# Side-chain edits in a minibinder against 3-dehydroquinate dehydratase

This site on the 3-dehydroquinate dehydratase of *Trichlorobacter lovleyi* poses a mixed chemical problem. A binder must satisfy the backbone hydrogen bonds of an exposed strand while accommodating the nonpolar and basic side chains around it.

Target sequence: MRILVLHGPNLNLLGKREPEIYGTLSLDDINGALEALGAEFESDLGFFQSNSEGALVDAIQQAPENYDGILINPAAYTHTSVALRDALAAIGLPFVEVHLSNIHRREEFRHHSYLAPLALGQICGFGLDSYLLGLRALFNHIKN

Starting binder: SSLADEVAENGAEHVLIIVRNDEDDTVEVVAIDVKEDGDGRPVAIPEEFVIGGSKLSASELERLLDFVLNFLSDGPNEEELDFVRRLAAR

A model of the two together, with the target as the first chain:
């Protein structure tokens, strides 16, 4: 099976900017761990990061041609992007929304993600494990 | 409108939200099942849990993550929900 991994704005800066404040985990570290897990399931992964909402929309629209599911960290667009939500709804692929940390209070995250109501679910605040758990869930869902 | 209402309106069968709070190490879970009412209309049924993360053993954490995987993949399972309910009640 083939999973597209989408990283939203500023995630390209992980581990590179002020690592004493934001930690040392890089986007390459995340993608490498996901690739290793994908290999255990004999699955191919695509990776795309953009700061552009439009580029993420375009990647979502193209995803059905080459992919069976989406693992997405929408970053800042989580609470603002009707465009990402509508693109995901239109293509009908299963997806999981993930976040490295939870900087919002409980009530805000439950009511403020444009993507979560369409997702299999949302996993926040487990760091790298948010991604790994989301990928495992997608593998299990698609195989069934 | 609530998350549950949006889930039902978009035709989902189930949704799970799980959040680990770094400040106090609690884990918050929102488990939404979608059922049909007597007229065949979708109705979302949410359950919410707050679990103290510092109280979880390694095996309990492993079972909680299995619950997350199974819910995201296949939807609700009552035995696993009962486990989560018991964790939240402690």
């Amino acid at each position: 099976m083939r999973i597209l991994v989408l990283h939203g704005p500023n995630l390209n800066l992980l581990g590179k900017r002020e690592p004493e404040i934001y930690g040392t985990l890089s986007l390459d570290d995340i993608n490498g761990a996901l690739e290793a897990l994908g290999a255990e399931f004999e699955s191919d992964l695509g990776f795309f990061q953009s700061n552009s909402e439009g580029a993420l929309v375009d990647a979502i629209q193209q995803a059905p041609e080459n992919y069976d599911g989406i693992l997405i960290n929408p970053a800042a667009y989580t609470h603002t992007s009707v465009a990402l939500r509508d693109a995901l709804a239109a293509i009908g692929l299963p997806f999981v929304e993930v976040h490295l940390s939870n900087i919002h209070r409980r009530e805000e995250f439950r009511h403020h993600s444009y993507l979560a109501p369409l997702a299999l679910g949302q996993i926040c605040g487990f760091g790298l494990d948010s991604y790994l758990l989301g990928l495992r869930a997608l593998f299990n869902h698609i195989k069934n | 409108s609530s998350l549950a209402d949006e889930v039902a309106e978009n035709g989902a069968e189930h949704v799970l939200i799980i959040v680990r709070n770094d400040e106090d190490d609690t884990v918050e879970v929102v488990a939404i099942d979608v059922k049909e009412d007597g007229d065949g209309r979708p109705v979302a049924i949410p359950e919410e849990f707050v679990i103290g993360g510092s109280k979880l053993s390694a095996s309990e954490l492993e079972r909680l993550l299995d619950f997350v995987l199974n819910f995201l993949s296949d939807g609700p399972n009552e035995e696993e929900l009962d486990f989560v309910r018991r964790l939240a009640a402690r």

All structures and binding outcomes here come from computation, and none from experiment. Each design is compared with the reference, the best design up to that point. Residues numbered above 90 belong to the target, and lower numbers belong to the 90-residue binder unless stated otherwise.

Initially, the binder's first strand pairs through L16, I18 and R20 with the backbone of target L120, Q122 and C124. Its first helix covers P117, and its second lies along the target helix bearing L133 and A137.

## E6I, I18G, V19W and E48D

Together, E6I, I18G, V19W and E48D give a large predicted loss. In the reference, E6 touches P117, I18 rests on I123 and F126, V19 meets N102, F109 and C124, and E48 pairs with R110. The new design has no reliable placement. Glycine may leave a cavity and tryptophan may crowd the strand, but neither effect is isolated.

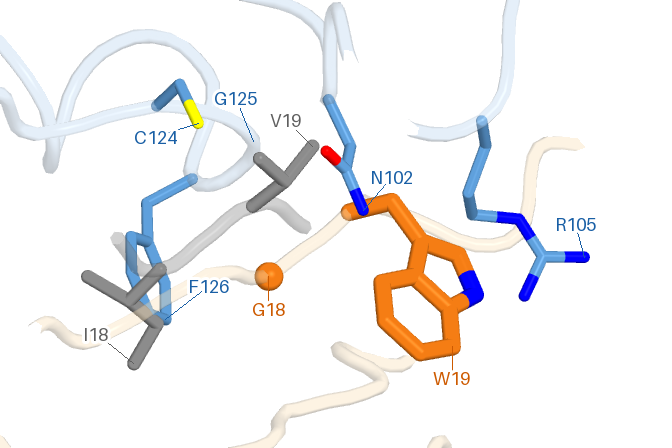
V19W and I18G near target N102, C124 and F126, with old side chains gray, new ones orange and target residues blue. These views use one predicted model apiece and draw its polar contacts as dashes; a bond that most other predictions lack is treated as absent in the text.

## I18F, R20Y, S73L and D74H

The edits I18F, R20Y, S73L and D74H are predicted to destabilize the complex severely. Aromatic rings replace strand residues that lie against F126, while the side chains that hydrogen-bond to N144 also change. Crowding or lost polar contacts could be responsible, though no dependable geometry emerges to distinguish them.

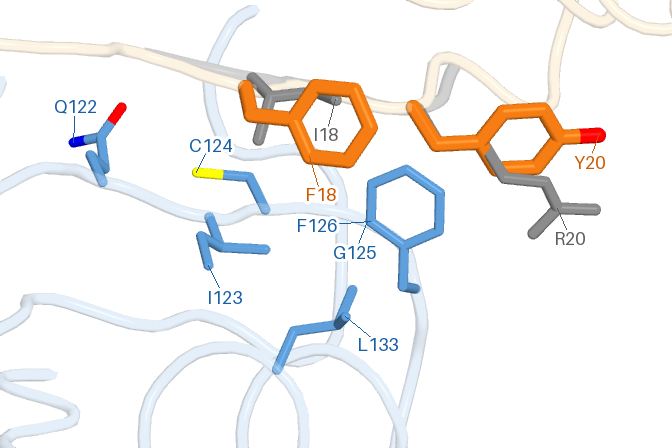
I18F and R20Y beside target I123, G125 and F126.

## E6L, V15A and L69F

Combining E6L, V15A and L69F brings a large predicted loss. Beforehand, E6 contacts P117, V15 skims the surface around A116 and G121, and L69 sits among L133, R136 and A137. A rigid ring may fit poorly between the helices, but the new binding mode is too uncertain to confirm this.

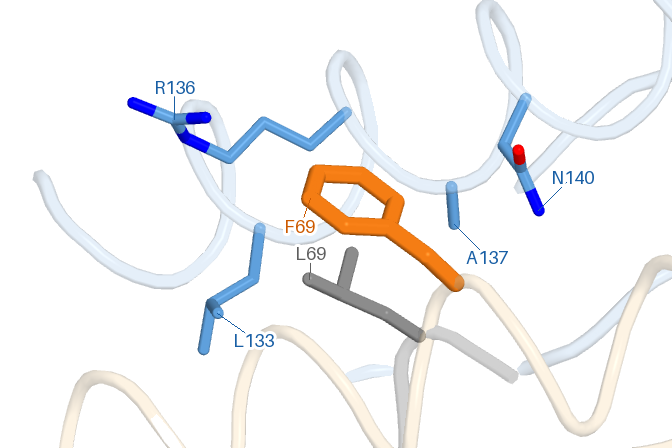
L69F with target L133, R136 and A137.

## L72N

On its own, L72N is predicted to destabilize the complex greatly. Leucine reaches from the second helix to L120, G121, I123 and A137, whereas asparagine only grazes L120 and H141. The binder shifts, and I18 leaves I123. This nonpolar patch probably offers an amide little compensation for shedding water.

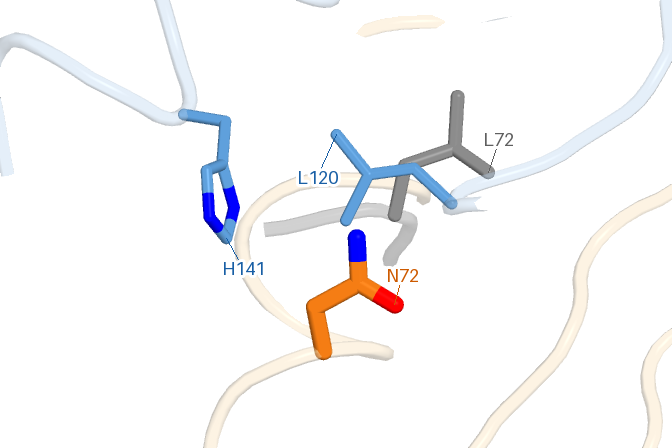
L72N with target L120 and H141.

## I17R, L69V and L72I

With I17R, L69V and L72I, the predicted loss is large. The reference places I17 against F109 and Q122, and both leucines against A137 and its surroundings. The edits add charge to the strand and beta-branched residues to the helix, and without a trustworthy pose none can be singled out.

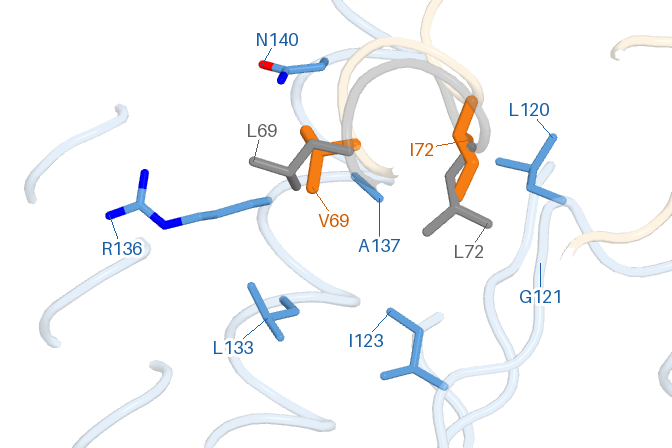
L72I and L69V near target L120, I123, L133 and A137.

## R20H

R20H leaves predicted stability about the same, so the starting design remains the reference. Histidine keeps the hydrogen bonds to C124 and G125 and still lies against F126. This strand position apparently does not require arginine's length or charge.

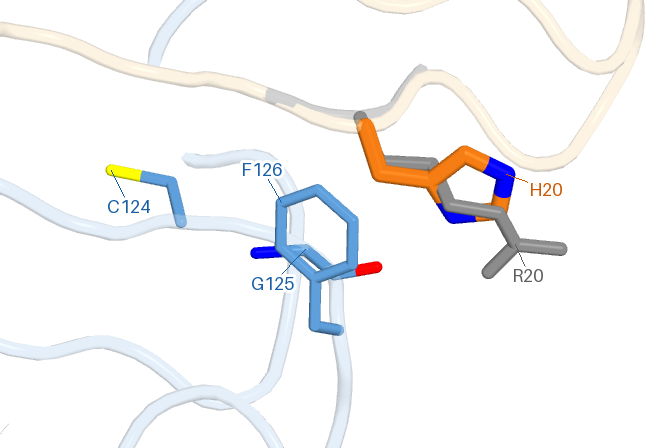
R20H beside target C124, G125 and F126.

## V15I, L16M and E28W

V15I, L16M and E28W produce a steep predicted loss. Originally, V15 makes only glancing contact, L16 pairs with the target backbone, and E28 on the second strand forms a salt bridge with R106. Tryptophan cannot keep that bridge, but the design cannot be placed with confidence and the cause stays open.

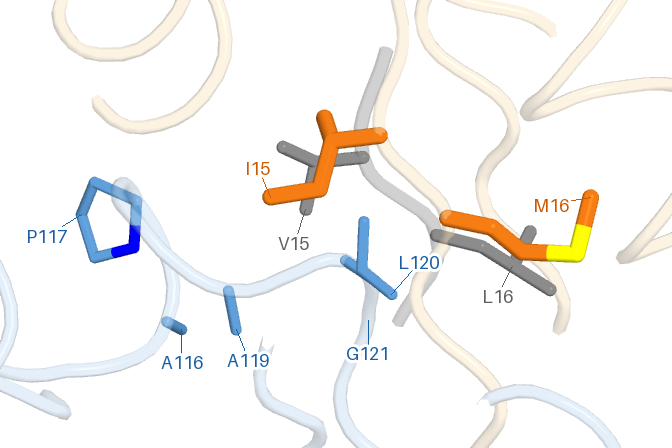
V15I and L16M near target A116, L120 and G121.

## N21T, V68F and D74Y

The set N21T, V68F and D74Y is predicted to destabilize the complex sharply. It alters the hydrogen-bond partners of N102 (N21) and N144 (D74) and enlarges the valine facing L133. Added bulk is a plausible cause, although no settled pose supports it.

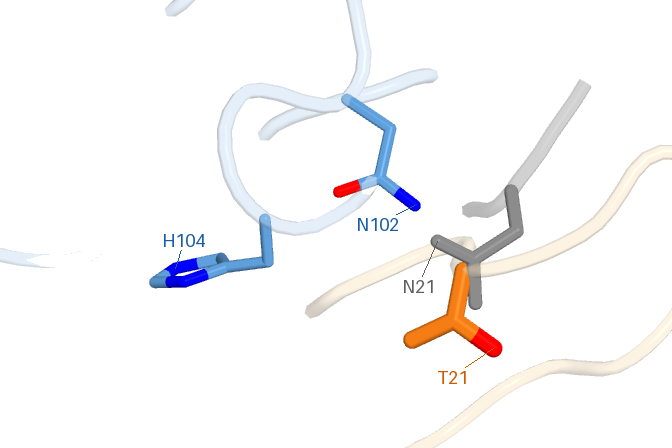
N21T with target N102 and H104.

## I17R

Alone, I17R yields a slight predicted gain and becomes the reference. Arginine keeps the contact with Q122 and trades F109 for H104, perhaps because a long chain with a charged tip suits these polar neighbours. In the first helix, E6 gains a hydrogen bond to H112 and N10 to target R85. Arginine by itself therefore does not explain the earlier loss with L69V and L72I.

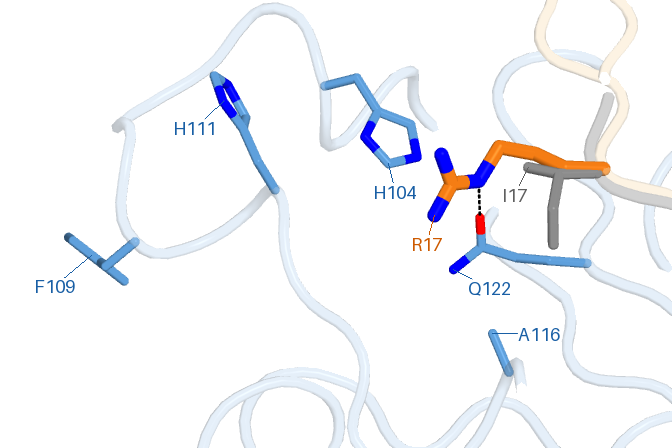
I17R among target H104, F109 and Q122.

## I18L, N21D, D24R and S73A

I18L, N21D, D24R and S73A are jointly neutral in the prediction and are not retained. L18 reproduces the contacts of isoleucine. D21 gains a salt bridge to R105, but D24R replaces an existing bridge to that residue with a like charge, so the effects may cancel. A73 stays against N140 and H141 without serine's hydroxyl.

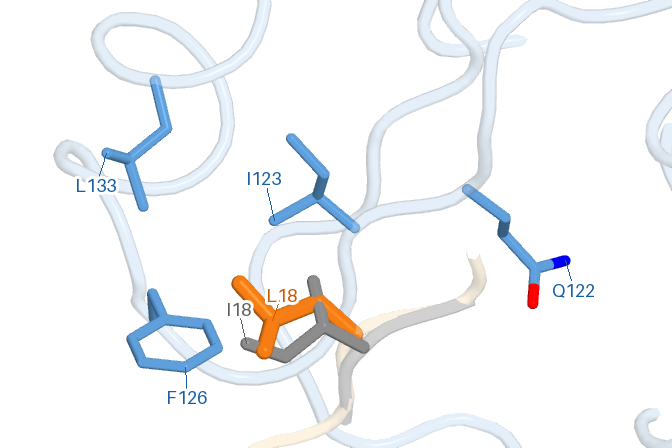
I18L near target Q122, I123 and F126.

## V15F, I18L and L69V

V15F, I18L and L69V are predicted to stabilize the complex, and all three carry forward. Where valine scarcely reached the target, F15 now rests on A116 and G121. L18 preserves the strand pairing, and V69 keeps R136 and A137 while giving up L133. The ring's greater reach is a likely contributor, but this design does not isolate it.

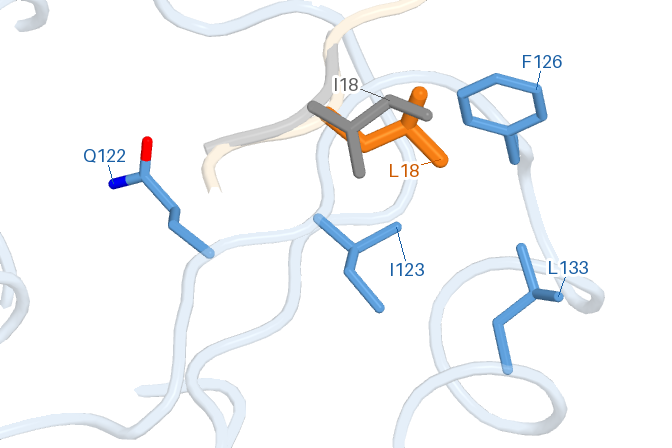
I18L with target I123, F126 and L133.

## D24E, L65F, L72I and S73A

From D24E, L65F, L72I and S73A comes a slight predicted gain, making this design the reference. In the second helix, F65 spans F126 as well as L133, I72 keeps leucine's partners, and A73 remains on N140 and H141. Loop residue 24 loses its salt bridge to R105, while D66 gains one to R136.

V69 also regains L133, so fuller helix packing may explain the gain. I17R, L69V and L72I, unfavorable as a set earlier, now coexist, which suggests that their effect depends on neighbouring residues.

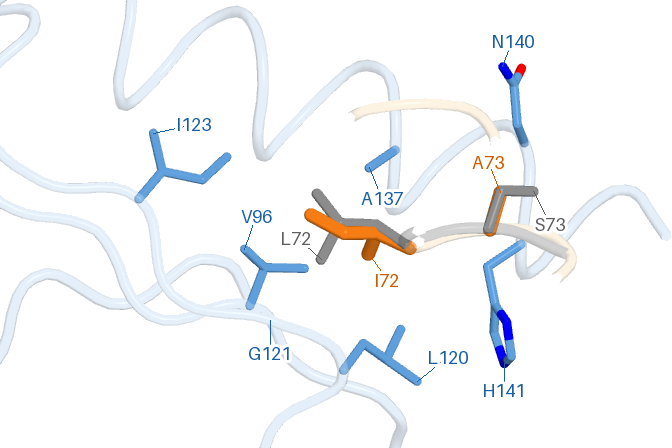
L72I and S73A beside target L120, I123, N140 and H141.

## D74N

D74N makes no appreciable predicted difference, and the reference stands. Asparagine hydrogen-bonds to N144 as aspartate does, implying that the negative charge is dispensable here.

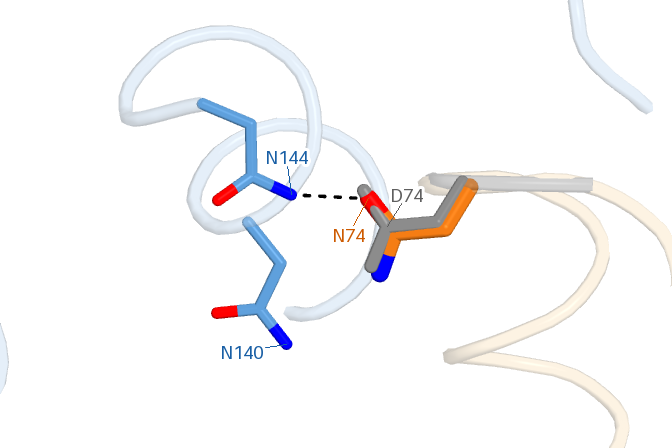
D74N with target N140 and N144.

## F15Q

F15Q is predicted to destabilize the complex slightly and is set aside. Glutamine exchanges the ring's packing on A116, A119, L120 and G121 for hydrogen bonds to the backbone of A116 and A119. Covering this surface seems to be worth a little more than bonding to it.

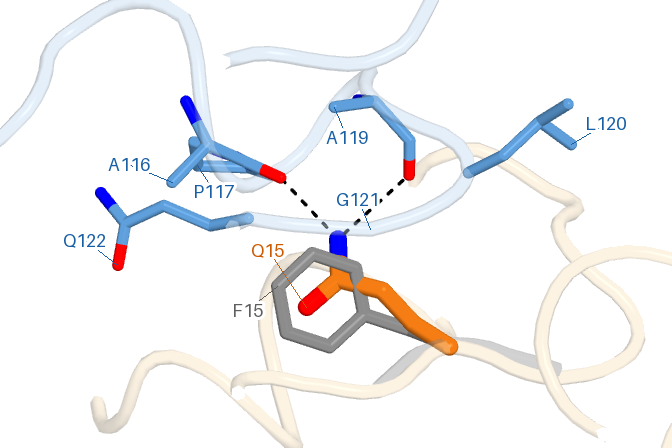
F15Q near target A116, A119, L120 and G121.

## V19T, E62A and N70D

After V19T, E62A and N70D, predicted stability is essentially unchanged, and the edits are not kept. T19 retains N102 but loses H104 and C124, while helix positions 62 and 70 have little or no target contact in either form. The contacts do not clearly explain why the reduced packing is tolerated.

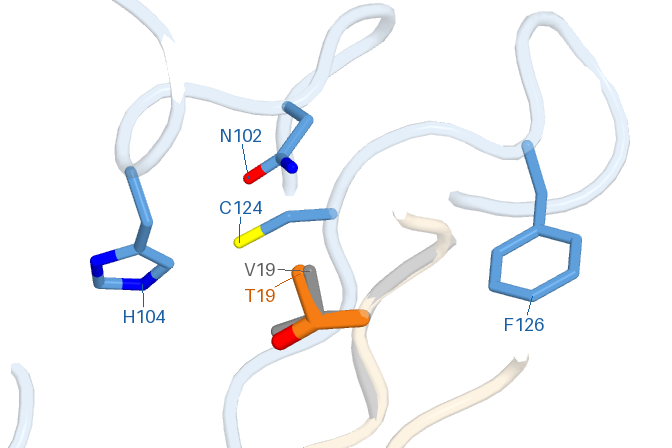
V19T with target N102, H104 and C124.

## L16D

The single edit L16D causes a large predicted loss. L16 pairs with L120 and Q122 through its backbone, yet the aspartate design finds no convincing pose. Since aspartate has the same backbone groups, leucine's side chain probably helps hold the strand in place, in surroundings unsuited to a charge.

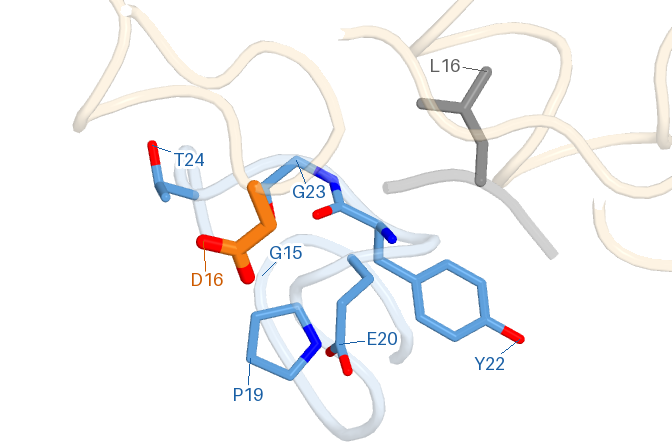
L16D with target residues P19, E20 and Y22.

## What the predictions favor at this site

The best design carries V15F, I17R, I18L, D24E, L65F, L69V, L72I and S73A. It shows a large predicted gain over the start, with a confidently modelled interface.

Final binder: SSLADEVAENGAEHFLRLVRNDEEDTVEVVAIDVKEDGDGRPVAIPEEFVIGGSKLSASELERLFDFVVNFIADGPNEEELDFVRRLAAR

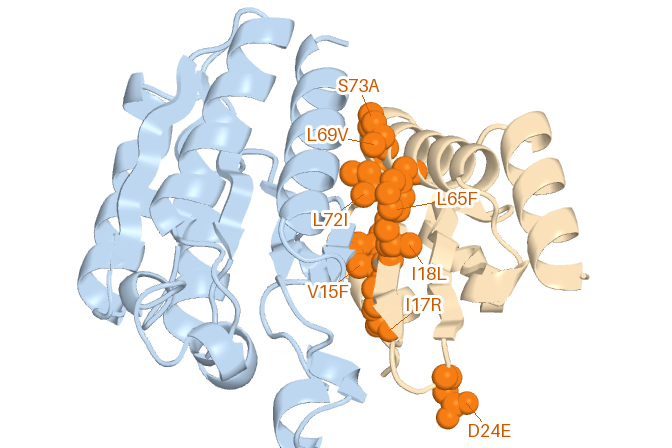
The final complex, with the target pale blue, the binder pale orange and side chains that differ from the start as orange spheres.

The predictions favor a binder strand paired with target L120, Q122 and C124. Along it, they prefer phenylalanine at 15, leucine at 16, arginine by a small margin at 17, and leucine or isoleucine at 18. The first helix covers P117. The second presents a nonpolar face through F65, V69 and an aliphatic residue at 72, with D66 pairing with R136 alongside.

Histidine at 20 and asparagine at 74 appear tolerated. The clearest things to avoid are an acidic residue at 16 and a small polar one at 72. Several combinations that add bulky rings also bring large predicted losses, so aromatics seem best reserved for places with uncovered target surface within reach, as at 15 and 65.